Minibinder candidates against an Actinomadura DUF5648 domain-containing protein

The target is a DUF5648 domain-containing protein from Actinomadura, and the binder is a 65-residue minibinder. The structures, and the binding effects read from them, come from computation; none has been measured.

Target sequence: MVNRVGAIGAVTALAVAGATLTGCGSAKPQAKKESAGNNAVAVAATTATRAKVYEFVTRSKQGYFYTTNRKEADRAKKIYKFTPTNRNLGYVSTKRFKGALTMYRLRYKHRSAYLVTLSVKERNKLVASKRFVYEGVLGYTAPTKGAGKFQLWRVSKNSWRAVTAAQARALMKQGWKLNGPLGYVWSKA

Starting binder sequence: MKKRKYTEEEIDKAQRLVNKIVEEGDFDPEIDDFSDASFYSEEFKRMFSKALEILLDYEERKEKE

The first candidate carries Val22→Leu/Gly25→His, at the end of the binder's helix 1 and in the loop after it. The working design, meaning the best so far and here the starting sequence, has no settled predicted placement on the target, so neither old residue has contacts to describe. The predicted effect is neutral, and the starting sequence stays. The new side chains gain no reliable contacts either, so the model offers no explanation.

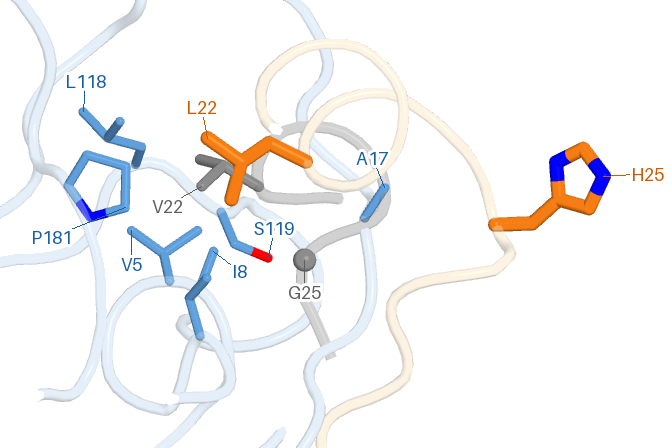
Close-up of Val22→Leu and Gly25→His, with old side chains gray, new ones orange, and target residues Val5, Ile8, Ala17, Leu118, Ser119 and Pro181 blue. Here and below, any dashes link polar atoms that lie close in one sampled model; the text counts only contacts that most of the models share.

The next candidate combines Glu8→Phe/Asp12→Thr in helix 1, Asp26→Glu in the loop, and Leu56→Lys in helix 3. The old residues again have no dependable contacts. This set is expected to reduce affinity and is dropped. There is still no settled placement, so the cause cannot be assigned to any one replacement.

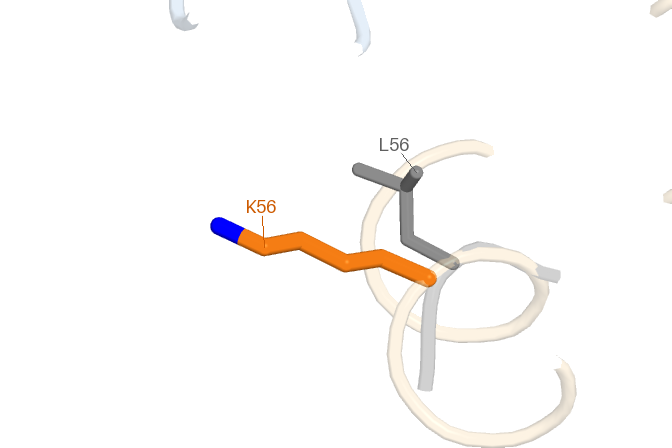
Close-up of Leu56→Lys, with the old binder laid onto the new pose; no target residue is close enough to be drawn.

Another candidate tests Glu24→His in helix 1, Phe27→His in the loop, Asp33→Gln in helix 2 and Tyr58→Ile in helix 3, still from a design without a reliable placement. No real change in affinity is predicted, and the working design stands. His24 only grazes the target's Lys121 and Lys125, while the other three new residues make no lasting contact, which fits the flat result.

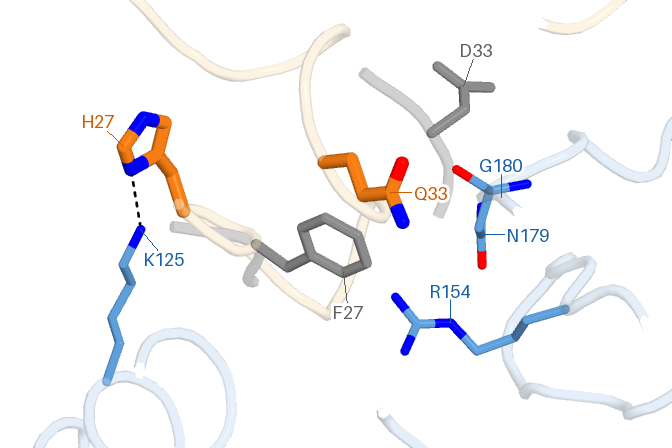
Close-up of Phe27→His and Asp33→Gln, with the old binder laid onto the new pose and target residues Lys125, Arg154, Asn179 and Gly180.

Asp33→Ser/Glu59→Asn comes next, one replacement in helix 2 and one in helix 3, with no earlier contacts to compare. The pair is expected to enhance affinity greatly, and it becomes the working design. The complex now has a defined predicted placement. Asn59 hydrogen-bonds with the target's Gln151, Trp153 and Tyr184, while Ser33 touches nothing steadily. A short polar side chain probably suits position 59, though the two replacements are not tested apart.

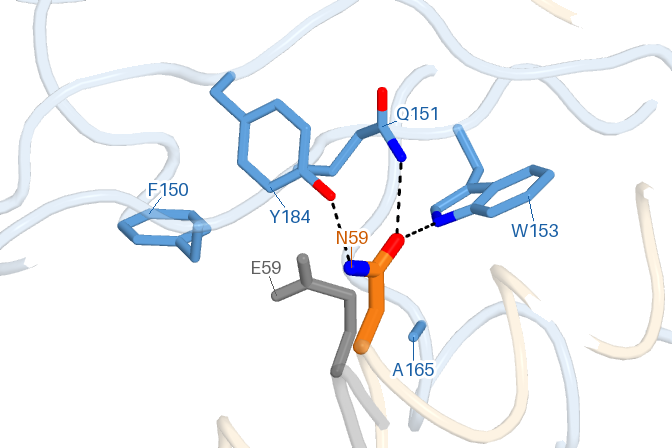
Close-up of Glu59→Asn with target residues Phe150, Gln151, Trp153, Ala165 and Tyr184.

Glu24→Tyr/Glu60→Val follows. In the working design, Glu24 lightly meets Lys121, while Glu60 in helix 3 lies against Ala166 and forms a salt bridge with Arg169. The predicted effect is neutral, so neither replacement is kept. Tyr24 has no steady contact, and Val60 rests on Ala165 without the salt bridge. The binder also shifts on the target, and the contacts do not show why losing that charge pair costs so little.

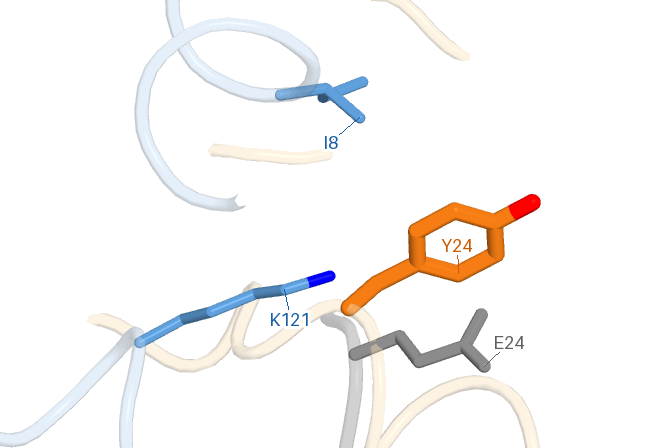
Close-up of Glu24→Tyr with target residues Ile8 and Lys121.

Pro29→Leu/Glu30→Asp/Asp32→Gly/Asn59→Asp changes helix 2 at three places and helix 3 at one. Pro29 touches Leu115, Leu126 and Trp160; Glu30 hydrogen-bonds with Tyr108 and pairs with Arg131; Asp32 hydrogen-bonds with Ser156 and touches Lys177; Asn59 has its three hydrogen bonds. Affinity is predicted to stay about level, and the working design is unchanged. After a shift in pose, the helix 2 contacts are largely gone, but Asp59 keeps all three hydrogen bonds. Helix 2 may therefore contribute little here.

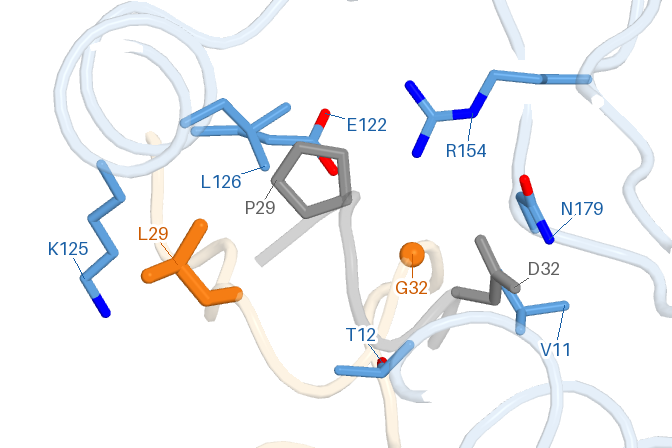
Close-up of Asp32→Gly and Pro29→Leu, with the old binder laid onto the new pose and target residues Val11, Thr12, Glu122, Lys125, Leu126, Arg154 and Asn179.

The next set is Glu23→Arg/Glu30→Val/Leu56→Lys. Glu23 in helix 1 touches Leu101, Glu30 has the contacts just described, and Leu56 lies against Trp153, Ala165 and Arg169. The predicted effect is negative, and the set is rejected. Arg23 gains a hydrogen bond to the backbone of Gly99, Val30 loses its contacts, and Lys56 sits near the like-charged Arg169. That repulsion may contribute, but the pose moves and Glu53 also loses a salt bridge with Arg169.

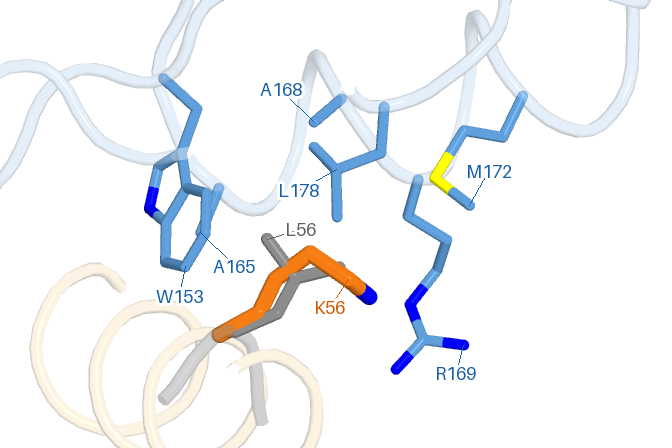
Close-up of Leu56→Lys with target residues Trp153, Ala165, Ala168, Arg169, Met172 and Leu178.

Glu30→Tyr/Leu55→Val/Leu56→Asp starts from the same working design, in which Leu55 touches Trp153 and Leu56 covers Trp153, Ala165 and Arg169. This candidate is expected to reduce affinity severely, so the working design remains. No reliable placement survives. Putting a charged aspartate where leucine meets Trp153 and Ala165 is a plausible cause, although the three replacements are not separated.

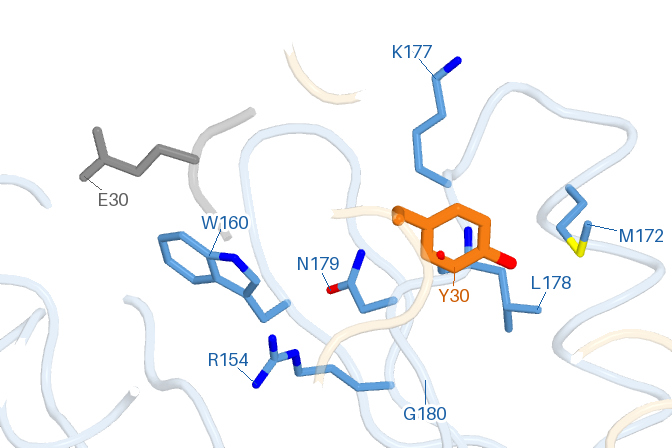
Close-up of Glu30→Tyr, with the variant laid onto the earlier design's pose and target residues Arg154, Trp160, Met172, Lys177, Leu178, Asn179 and Gly180.

Val22→Ile/Pro29→Leu/Phe34→Gln brings together helix 1, helix 2 and the loop after it. Val22 touches Leu118 and Pro181, Pro29 touches Leu115, Leu126 and Trp160, and Phe34 has no steady contact. The predicted effect is positive, and all three replacements are carried forward. Ile22 keeps Leu118, Leu29 and Gln34 make no lasting contact, and Ile31 now reaches Glu122 as the pose shifts. These contacts do not clearly account for the gain.

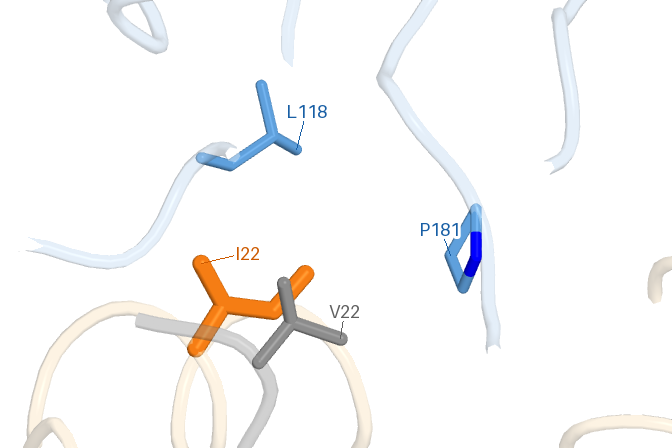
Close-up of Val22→Ile with target residues Leu118 and Pro181.

With those changes in place, a candidate carries Glu8→Arg/Gln15→Ile in helix 1 and Leu52→Ile/Leu56→Ala in helix 3. Glu8 pairs with Lys145; Gln15 hydrogen-bonds with Tyr184 and the backbone of Pro143; Leu52 touches Trp153; Leu56 covers Trp153, Ala165 and Arg169. A large loss of affinity is predicted, and the set is discarded. The placement is no longer reliable. One likely contributor is Arg8, which would put a positive charge near Lys145, but the others cannot be excluded.

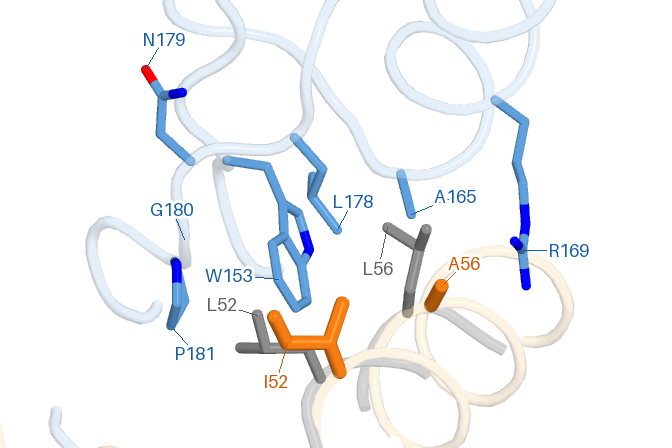
Close-up of Leu56→Ala and Leu52→Ile, with the variant laid onto the earlier design's pose and target residues Trp153, Ala165, Arg169, Leu178, Asn179, Gly180 and Pro181.

Next comes Asn19→Leu/Glu30→Asp/Asp32→Pro/Asn59→Asp. Asn19 in helix 1 hydrogen-bonds to the backbone of Pro143, Glu30 now only brushes Asn179, Asp32 is free of contact, and Asn59 keeps its hydrogen bonds. This candidate is expected to reduce affinity, and the working design is retained. Yet Leu19 rests on Pro143, Asp30 pairs with Lys177, and Asp59 preserves the three hydrogen bonds. The visible contacts do not explain the decline.

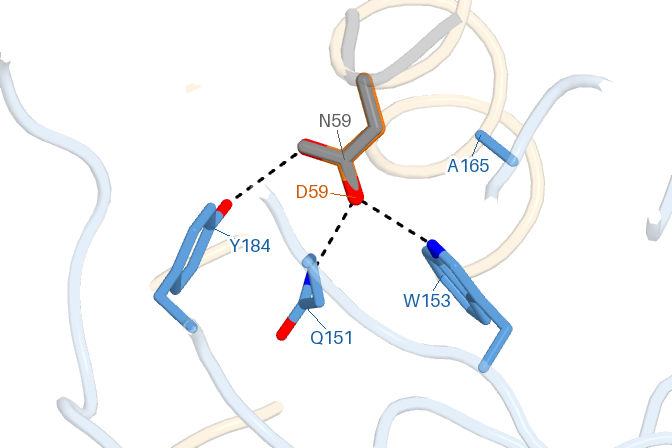
Close-up of Asn59→Asp with target residues Gln151, Trp153, Ala165 and Tyr184.

Glu8→Asp/Lys13→Glu/Glu30→Asp/Ile31→Lys covers helices 1 and 2. Glu8 pairs with Lys145, Lys13 has no steady contact, Glu30 brushes Asn179, and Ile31 touches Glu122. No meaningful change is predicted, and nothing is carried forward. Asp8 keeps the salt bridge, consistent with either acid suiting Lys145. The other new residues make no steady contact, and Gln15 exchanges its Pro143 backbone bond for one to Gln151.

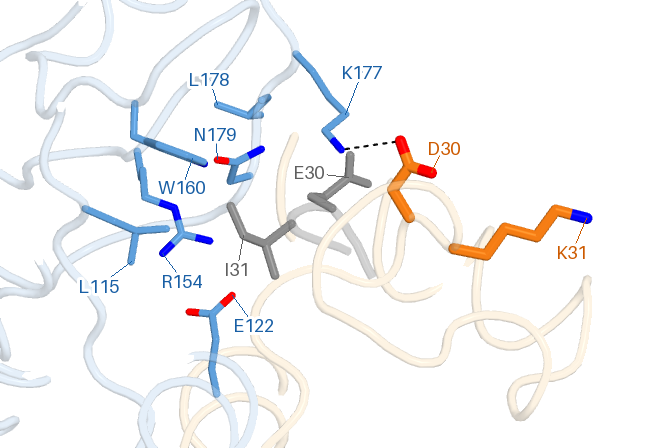
Close-up of Glu30→Asp and Ile31→Lys with target residues Leu115, Glu122, Arg154, Trp160, Lys177, Leu178 and Asn179.

In Asp32→Asn/Glu53→His/Glu63→Asn, Asp32 starts without contact and Glu53 only skims Arg169. Glu63, near the end of helix 3, touches Thr164 and Ala165 and hydrogen-bonds to the backbone of Ala165 and Ala166. The predicted effect is strongly negative, so the set is dropped. Asn32 gains Lys125 and His53 changes little, but Asn63 has only weak contact. Its shorter side chain may not hold the old position; the loss of Asp12's salt bridge with Lys145 could also matter.

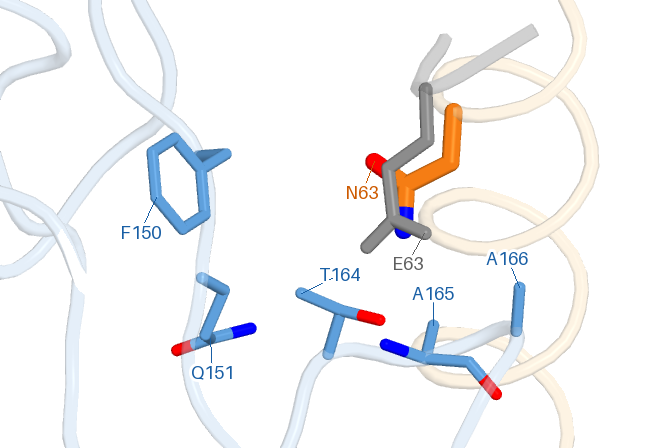
Close-up of Glu63→Asn with target residues Phe150, Gln151, Thr164, Ala165 and Ala166.

Asn19→Leu/Glu23→Gln/Asp32→Gly/Phe48→Trp follows. Asn19 hydrogen-bonds to the backbone of Pro143; Glu23, Asp32 and Phe48, the last in helix 3, have no steady contact. Together they are expected to enhance affinity, and the set becomes the working design. Leu19 now rests on Leu101 and Pro143, Gln23 also meets Leu101, Trp48 just reaches Asn179, and Gly32 remains free. Added nonpolar contact around Leu101 may help, but Leu19 also appears in a weaker candidate, so it cannot take the credit alone.

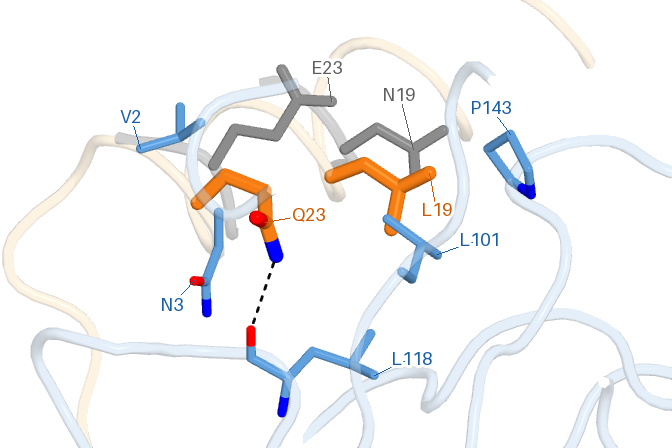
Close-up of Asn19→Leu and Glu23→Gln with target residues Val2, Asn3, Leu101, Leu118 and Pro143.

Leu52→Trp/Leu56→Ile/Glu63→Val alters three contacts in helix 3. Leu52 touches Trp153 and Leu178; Leu56 covers Trp153, Ala165, Arg169 and Leu178; Glu63 bonds to the backbone of Ala165 and Ala166. Affinity is expected to fall sharply, and the working design stays. The reliable placement is lost. Valine cannot make Glu63's side-chain hydrogen bonds, a likely contributor, though the two leucine replacements may matter as much.

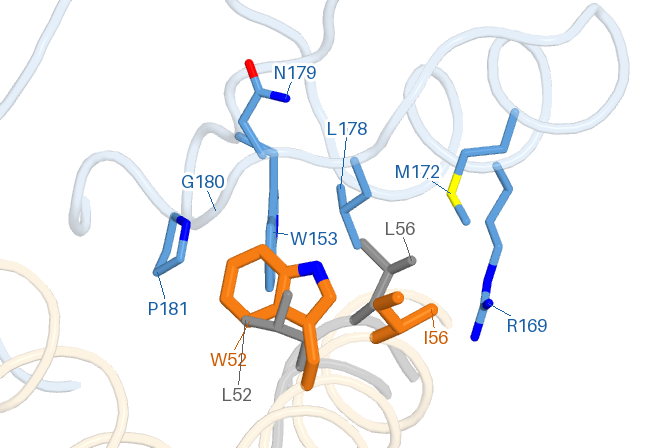
Close-up of Leu52→Trp and Leu56→Ile, with the variant laid onto the earlier design's pose and target residues Trp153, Arg169, Met172, Leu178, Asn179, Gly180 and Pro181.

The best design overall is therefore the one that adds Asn19→Leu/Glu23→Gln/Asp32→Gly/Phe48→Trp to the earlier gains, and its predicted affinity is far better than the starting sequence's.

Final binder sequence: MKKRKYTEEEIDKAQRLVLKIIQEGDFDLEIGSQSDASFYSEEFKRMWSKALEILLDYNERKEKE

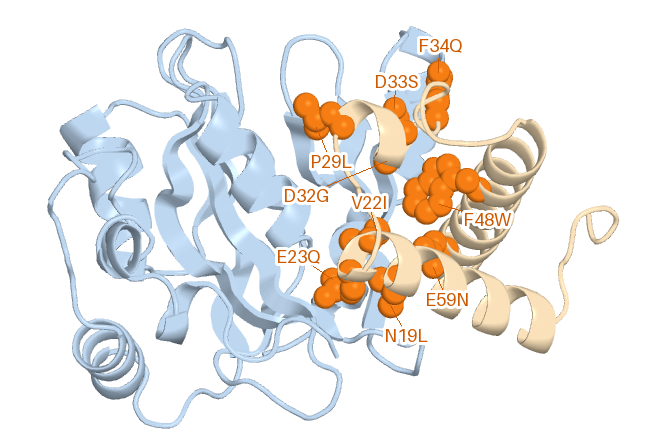
The whole final complex, with the target pale blue, the binder pale orange, and side chains that differ from the start shown as orange spheres.

For this target, the predictions favor a binder whose helices 1 and 3 carry most of the interface. In helix 3, Leu52, Leu55 and Leu56 give a nonpolar face to Trp153, with Leu56 also reaching Ala165 and Leu178. Every set that changes Leu56 is predicted to do worse, whether it brings lysine, aspartate, alanine or isoleucine, though always alongside other replacements. Position 59 favors a short polar side chain: asparagine is in the best design, and aspartate keeps the same hydrogen bonds with mixed overall results. Glu63 looks worth keeping, since both sets that replace it fare much worse. Glu60 seems less critical, because valine appears there without a predicted loss.

In helix 1, an acid at position 8 suits Lys145, as does Asp12, and Gln15 supplies polar contacts with Pro143 and Gln151. Nonpolar residues at 19 and 22 fit near Leu101, Pro143, Leu118 and Pro181, although Leu19 has a mixed history. Helix 2 tolerates more change, but not every combination. The main things to avoid are positive charge facing Lys145 or Arg169, and polar or poorly fitting replacements in the leucine face against Trp153.